Biochemist: The site is mostly helix surface, where lysines, glutamines and threonines mingle with a tyrosine, a methionine and an isoleucine. How does a binder cover the greasy parts without stranding the polar groups?

Structural biologist: That is the problem posed by this bAvd-like domain-containing protein from Campylobacterales. The structures and binding effects here all come from computation, with nothing measured.

Biochemist: The target sequence is: MNNENLVIIEKYETFINYTYPMLQNIPRRHGVLKQKIIEIVFTQQELFYKALKSNQKSKLYEADAGLAAIRFYLRFLSNSKAKIMSKKQHQTAEMILAQVGGILNSWIKGK

The starting binder, a nanobody, is: QVQLQESGGGLVQAGGSLRLSCAASGNLESLLLVGWYRQAPGKEREFVAAIATRGVTFYADSVKGRFTISRDNAKNTVYLQMNSLKPEDTAVYYCASPDDEYWGQGTQVTVSS

Structure prediction before any mutation:
């Protein structure tokens, strides 16, 4: 396995580990949103594995679209009145995703 | 609760190198991420680099290739090796866990042209 391929998986794993406790703290009154966000966050790792196992560029674009959805939800959580994610936590989560996205973008451009 | 203390700042010429230290008062491994942040006068605090418990590293684009973050669990310390320093790297540097609500006093890095 390419060392760079392992790097994207490890960086995204760090994202899951960092954000999951915050997602668990989403109030029960927002349970539908909580379930949807958690599902999207975990599904993203599958999208990366599918992109790594496939020669199809479409799998890379699917993974990229998944990252965009996750970035939207992070901003939503950071801006919500419930303050589920602090400004520092949001900046950290975005920094992790930016580096994951940078690796993916280089793959899209190089394939 | 793990306390983090910065040290190692100073005055250096452009192109030079400096190593910052972030010493933990408790078990460093209990922190998922430890990071370096910096704040220049009149600017917002910005992310510089971070390292996870399992050694995965993260860098801001502005420092990638010039700075290296590392950890030494035996010494309970995180390091930031800063090479090819530029005047725009001048700032107070802080180490912190992203979950920590408090910032220390930081360590001043000044890069002269």
């Amino acid at each position: 396995m390419n060392n760079e391929n392992l790097v994207i998986i490890e960086k995204y794993e760090t994202f899951i580990n960092y954000t999951y406790p915050m997602l668990q703290n989403i109030p029960r009154r927002h349970g539908v949103l909580k379930q949807k966000i958690i599902e999207i966050v975990f599904t993203q790792q599958e999208l990366f594995y599918k992109a790594l196992k496939s020669n199809q560029k479409s799998k890379l674009y699917e993974a990229d679209a998944g990252l965009a959805a996750i970035r939207f939800y992070l901003r939503f959580l950071s801006n919500s009145k419930a303050k589920i994610m602090s400004k520092k936590q949001h900046q950290t989560a975005e920094m992790i995703l930016a580096q994951v996205g940078g690796i993916l973008n280089s793959w899209i451009k190089g394939k | 609760q793990v306390q983090l203390q910065e040290s190692g700042g100073g005055l250096v010429q452009a192109g030079g190198s400096l190593r910052l230290s972030c010493a933990a008062s408790g078990n460093l491994e209990s922190l998922l991420l430890v990071g370096w942040y910096r704040q220049a006068p009149g600017k917002e605090r910005e992310f510089v680099a971070a390292i996870a418990t399992r050694g995965v590293t993260f860098y801001a684009d502005s420092v990638k290739g010039r700075f290296t973050i590392s950890r030494d669990n035996a010494k309970n310390t995180v390091y930031l090796q800063m090479n090819s320093l530029k005047p725009e790297d001048t700032a107070v540097y802080y180490c912190a866990s992203p979950d920590d609500e408090y910032w220390g006093q930081g360590t001043q890095v000044t890069v002269s042209s």

Numbering is sequential along each chain, with no antibody scheme. Substitutions are always in the nanobody, and each mutant is built on the running best. What does R54F+Y59A do in CDR2?

Structural biologist: It scores far below the starting design. R54 forms a salt bridge with the target's E13, which phenylalanine cannot do. Y59 bonds to the target's Q99 through the backbone, so alanine could in principle keep that link. The mutant has no reliable pose, leaving its contacts unknown.

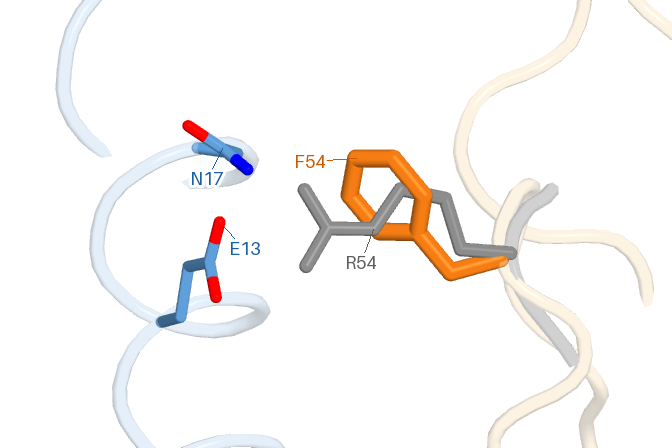
R54F overlaid on the starting pose near E13 and N17, with the old side chain gray, the new one orange and target residues blue. Each close-up shows one of several predicted models, with close polar atoms joined by dashes; the text counts only contacts that most of the models share.

Biochemist: What about L33M+V56K+S97M, one in each CDR?

Structural biologist: The predicted effect is strongly negative. L33 rests against the target's T14 and Y18, V56 against its K11, and S97 only grazes its K88. The new arrangement is uncertain, but a lysine beside K11 could bring charge repulsion.

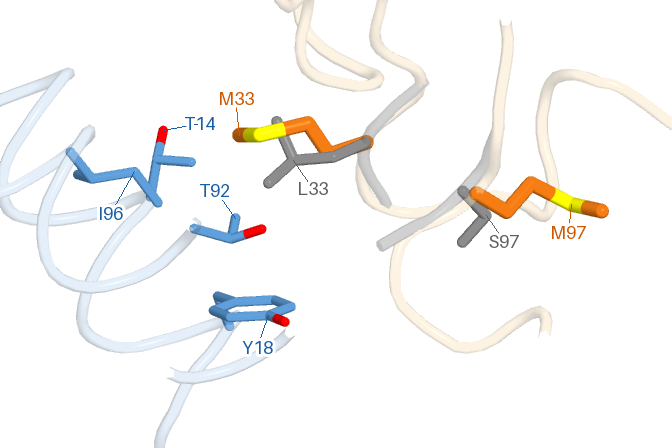
L33M and S97M overlaid on the starting pose, with target T14, Y18, T92 and I96.

Biochemist: And L32G+V56S+P98G, which shrinks side chains in those loops?

Structural biologist: It is less likely to bind, by the model. L32 lies against the target's N17 and Y18, and P98 against its Y18 and T92. Glycines remove that packing surface and probably loosen the loops, while serine offers K11 less than valine does. No dependable pose emerges to check this.

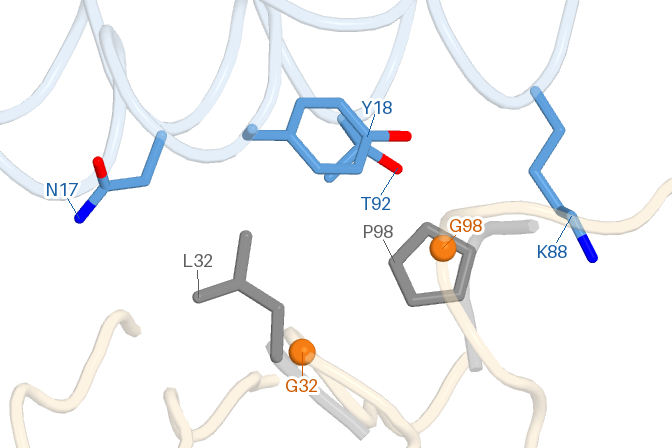
P98G and L32G with target N17, Y18, K88 and T92.

Biochemist: How does F58W+D100Q+E101Q fare?

Structural biologist: It is predicted to be very harmful. F58 in CDR2 nestles among the target's K11, T14, M95, I96 and Q99, where tryptophan may be too bulky. In CDR3, D100 makes a backbone hydrogen bond to the target's K88 and E101 brushes it, so the glutamines remove negative charge near a lysine. Without a settled pose, either explanation is possible.

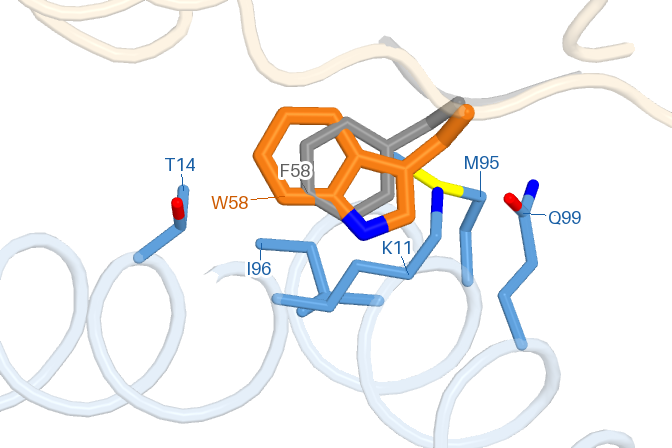
F58W overlaid on the starting pose, with target K11, T14, M95, I96 and Q99.

Biochemist: Take V56T+D99A.

Structural biologist: That scores far below the running best, with no trustworthy placement. Threonine keeps roughly the shape of valine beside the target's K11. Alanine lacks the carboxylate of D99, a CDR3 residue that hydrogen-bonds to the target's Q89. That looks like the larger change, though the pair cannot prove it.

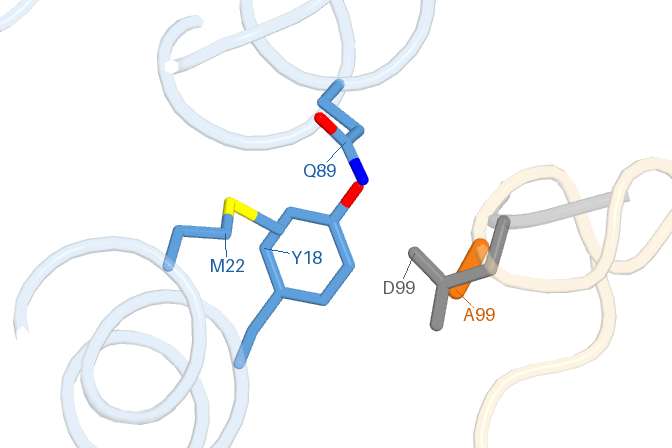
D99A overlaid on the starting pose, with target Y18, M22 and Q89.

Biochemist: What happens with L32Q+D99M+D100W?

Structural biologist: Binding becomes much less likely, by the model. Glutamine makes the contact with the target's N17 and Y18 more polar, while large hydrophobic groups replace the aspartates bonded to its Q89 and K88. The pose is unresolved, but this may put the wrong chemistry on both patches.

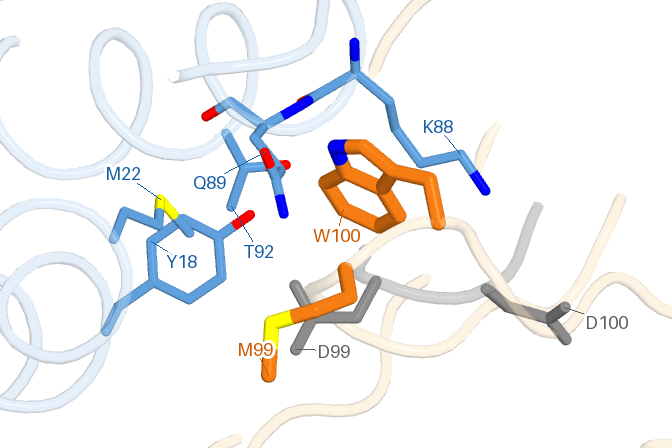
D99M and D100W overlaid on the starting pose, with target Y18, K88, Q89 and T92.

Biochemist: And L33G+Y59S+D100E?

Structural biologist: The predicted effect is heavily negative, and the model cannot place the nanobody firmly. Glycine removes the leucine that covers the target's T14 and Y18. Positions 59 and 100 bond to its Q99 and K88 through the backbone, so their side chains might matter indirectly, through loop shape.

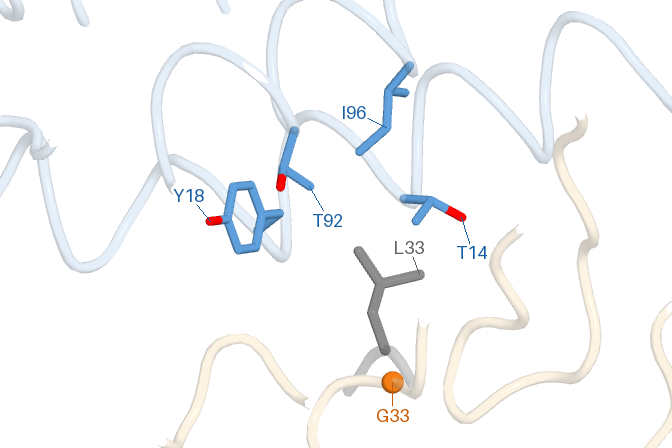
L33G overlaid on the starting pose, with target T14, Y18, T92 and I96.

Biochemist: What do you make of A52Y+S97Q+D99E?

Structural biologist: It scores well below the running best, by a large margin. A52 in CDR2 just reaches the target's T14, as S97 does its K88, and larger residues may not fit there. Glutamate retains the charge of D99 but could overshoot the target's Q89. There is no convincing pose to confirm either idea.

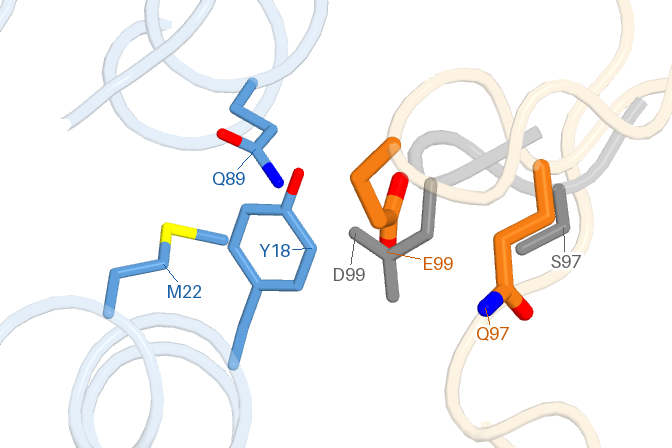
D99E and S97Q overlaid on the starting pose, with target Y18, M22 and Q89.

Biochemist: What about L32F+E101D?

Structural biologist: It is much more likely to bind, by the model, and becomes the running best. F32 keeps the leucine's contacts with the target's N17 and Y18 and extends to T14, plausibly because a flat ring covers more helix surface. D101 forms a salt bridge with the target's K88, which the longer glutamate only skimmed.

The neighbours adjust too. D99 gains hydrogen bonds to the target's Y18 and T92, while P98 loses its packing against both and L33 eases off Y18. Neither substitution can take the credit alone.

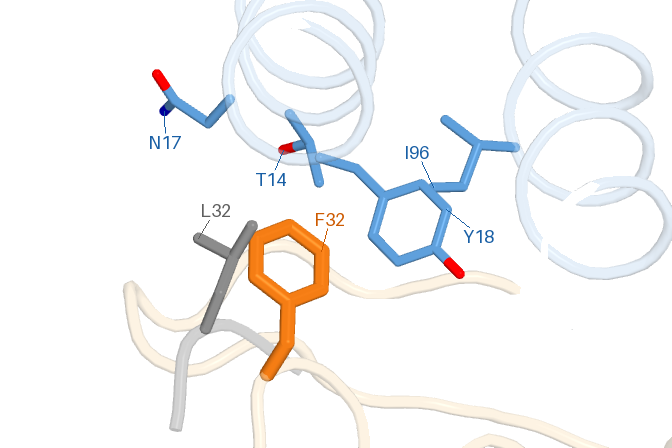
L32F with target T14, N17, Y18 and I96.

Biochemist: On that background, what does A50P+F58L do?

Structural biologist: The pair is predicted to be severely harmful, and the pose becomes uncertain. Leucine probably cannot fill the space the F58 ring occupies between the target's K11, T14, M95, I96 and Q99. A50 has only slight contact with the target's M95, but proline removes a backbone NH and could distort the strand entering CDR2.

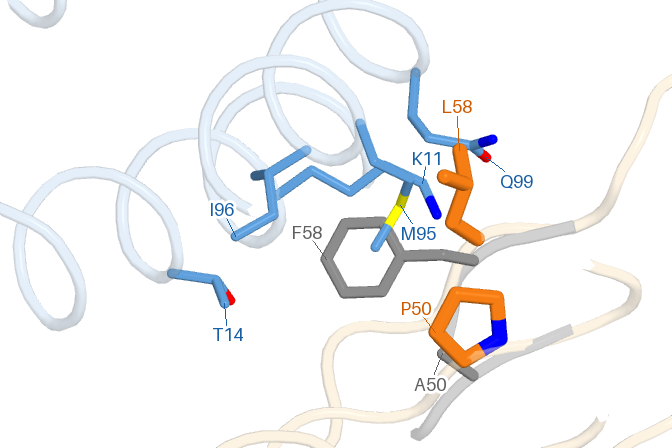
F58L and A50P overlaid on the running best's pose, with target K11, T14, M95, I96 and Q99.

Biochemist: And V56T+Y59H+P98L?

Structural biologist: This mutant scores above the running best and replaces it. T56 lies against the target's E10 and K11 just as valine does, and H59 preserves the backbone bond to its Q99. The visible change is in CDR3. Where P98 only grazes the target's K88, L98 packs against its T92 and makes a backbone hydrogen bond to its Y18.

S97 and D100 gain backbone bonds to K88, and framework W103 settles against it, while D99 gives up its bonds to Y18 and T92. Releasing the proline may let the loop reseat, although no mutant tests that alone.

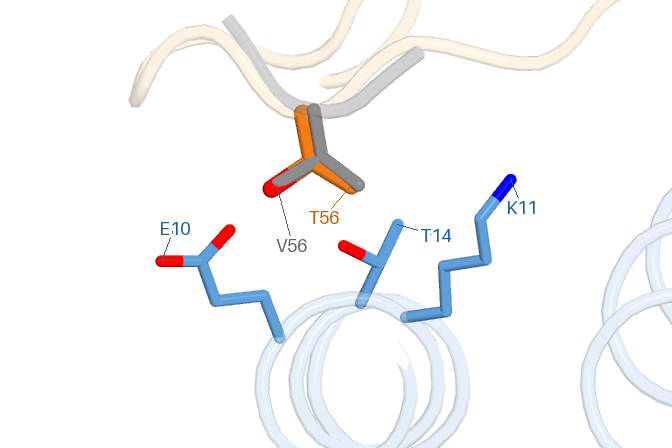
V56T with target E10, K11 and T14.

Biochemist: From there, how does L33T+T56E+H59R do?

Structural biologist: The predicted effect is sharply negative. Glutamate at 56 might suit the target's K11, but it also sits by E10, which could repel it. Threonine makes position 33 more polar at the edge of the target's Y18, T92 and I96, and arginine adds charge by the backbone link to Q99. No firm pose distinguishes these effects.

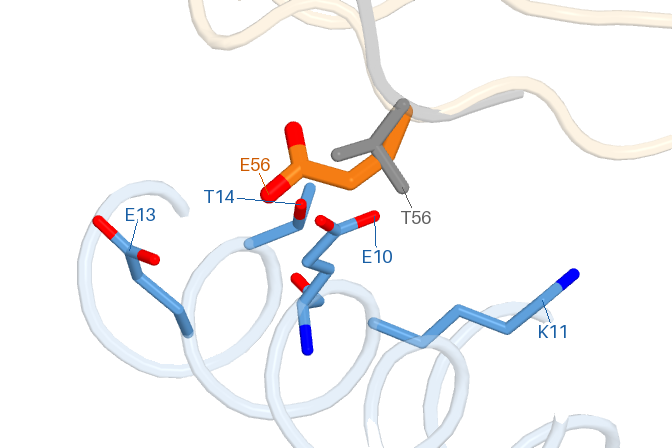
T56E overlaid on the running best's pose, with target E10, K11, E13 and T14.

Biochemist: What about F58Y+A96G+D99G?

Structural biologist: It is far less likely to bind, by the model, which finds no clear pose. Tyrosine adds a hydroxyl that may lack room or a partner in the pocket lined by the target's M95 and I96. A96 and D99 touch the target only lightly, at K88 and at Y18 and Q89 respectively, but glycines could make CDR3 too flexible.

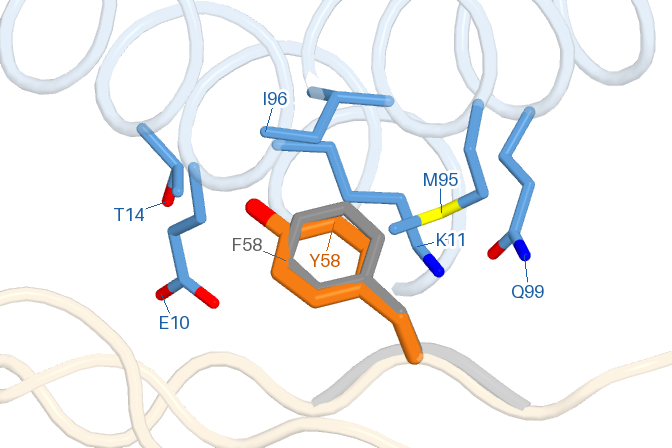
F58Y overlaid on the running best's pose, with target K11, T14, M95, I96 and Q99.

Biochemist: And T56P+D99S?

Structural biologist: That scores far below the running best. Proline could bend the backbone where T56 meets the target's E10 and K11, next to the bond from T57 to K11. Serine removes the charge at 99, whose light contacts explain little. The mutant's own placement is unreliable.

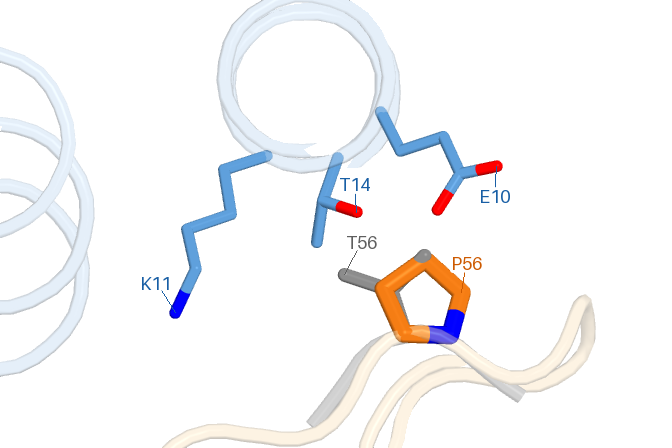
T56P overlaid on the running best's pose, with target E10, K11 and T14.

Biochemist: What does S97G+D99S+D101Y do, all within CDR3?

Structural biologist: It is predicted to be highly harmful. S97 makes a backbone bond to the target's K88, which glycine might destabilize. D101 by now only brushes the target's S86 and K88, yet losing it along with D99 strips negative charge from around that lysine. With the pose in doubt, this remains an inference.

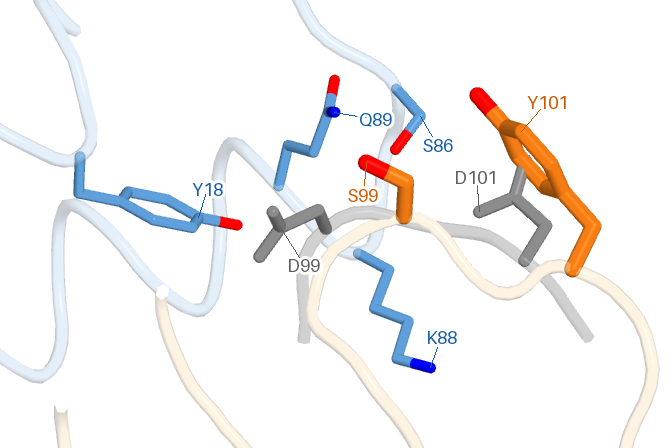
D101Y and D99S overlaid on the running best's pose, with target Y18, S86, K88 and Q89.

Biochemist: How about E29S+H59Y?

Structural biologist: The predicted effect is negative, so the running best stands. Position 29 in CDR1 has no lasting contact with the target as either residue, and the restored Y59 makes the same backbone bond to the target's Q99 as histidine. The contacts don't explain the drop.

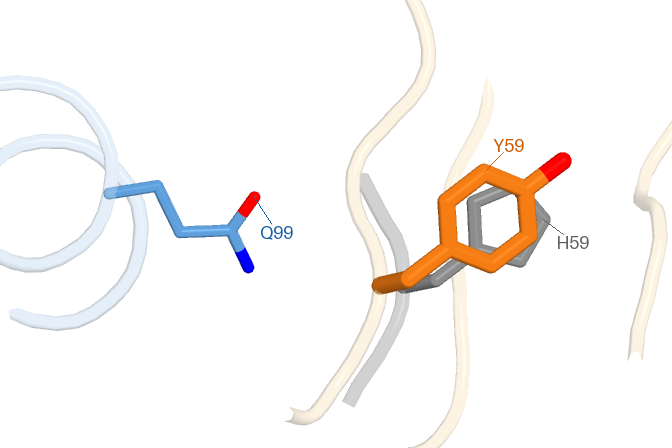
H59Y with target Q99.

Biochemist: And L33V+T57R?

Structural biologist: Binding is much less likely, by the model, and no pose is secure. T57 in CDR2 makes a backbone hydrogen bond to the target's K11, and arginine could bring an unwelcome positive charge nearby. Valine shortens a side chain that already only just reaches the target's Y18, T92 and I96.

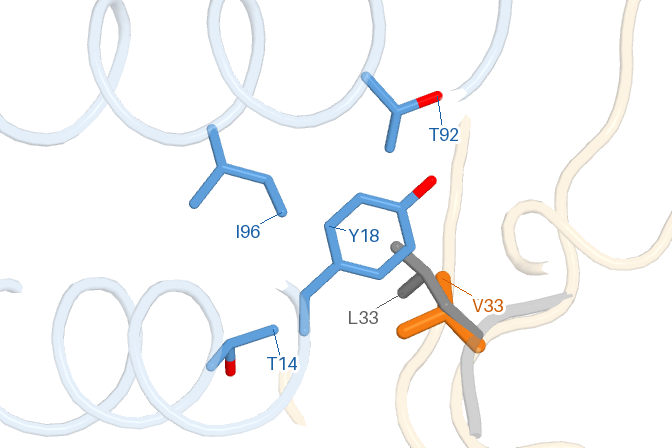
L33V overlaid on the running best's pose, with target T14, Y18, T92 and I96.

Biochemist: What about E29S+L31I+H59Y?

Structural biologist: It is predicted to be helpful and becomes the running best. Positions 29 and 31 make no persistent target contact before or after, and Y59 keeps the backbone bond to the target's Q99. In CDR3, Y102 gains a backbone bond to the target's K88. Only L31I separates this mutant from E29S+H59Y, so isoleucine makes the difference on this background, perhaps by shaping CDR1.

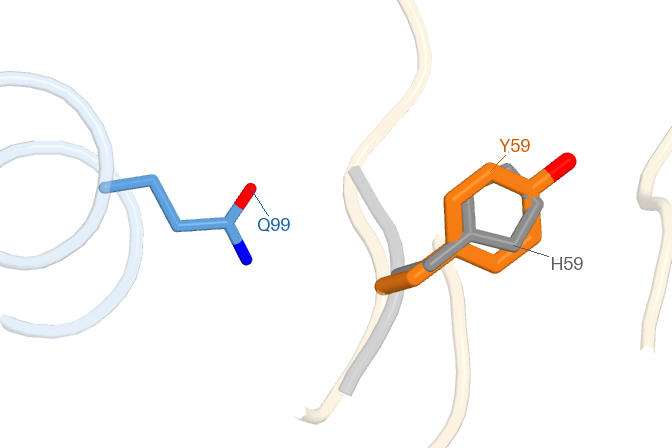
H59Y with target Q99.

Biochemist: Which design comes out best overall?

Structural biologist: That one, carrying E29S+L31I+L32F+V56T+P98L+E101D, with position 59 back to tyrosine. It scores far above the start and has a confidently predicted interface.

Its sequence is: QVQLQESGGGLVQAGGSLRLSCAASGNLSSIFLVGWYRQAPGKEREFVAAIATRGTTFYADSVKGRFTISRDNAKNTVYLQMNSLKPEDTAVYYCASLDDDYWGQGTQVTVSS

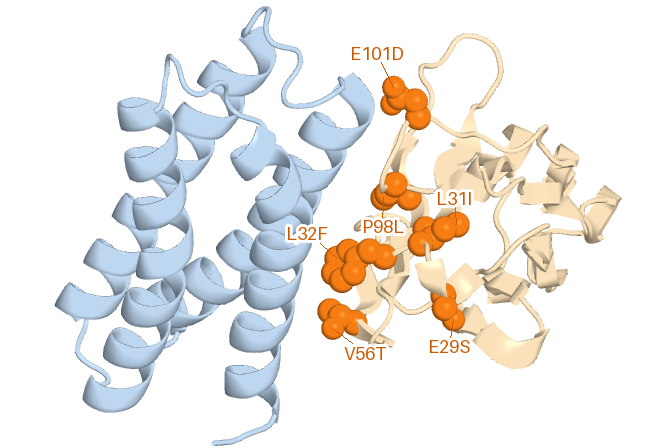
The whole final complex, with the target pale blue, the binder pale orange and side chains that differ from the start as orange spheres.

Biochemist: So what does this target want from a binder?

Structural biologist: The predictions favor hydrophobic packing bordered by backbone hydrogen bonds. The nanobody's F58 fills the space among the target's K11, T14, M95, I96 and Q99, with framework F47 also on M95. Its F32 covers the target's T14, N17 and Y18, helped by L33 on Y18 and L98 on T92. Position 56 suits a compact, branched, neutral side chain beside K11, and isoleucine is favored at 31, away from the contact surface.

The backbone bonds join the nanobody's T57 to the target's K11, Y59 to Q99, L98 to Y18 and D99 to Q89, while S97, D100 and Y102 converge on K88, flanked by W103. Aspartates are favored from 99 to 101, with D101 hydrogen-bonding to the target's S86.

The predictions discourage replacing F58 or L33, putting charge or proline at 56, and adding glycines to CDR3 or removing its acids. Those warnings come from combined substitutions, so each is less certain for any single position.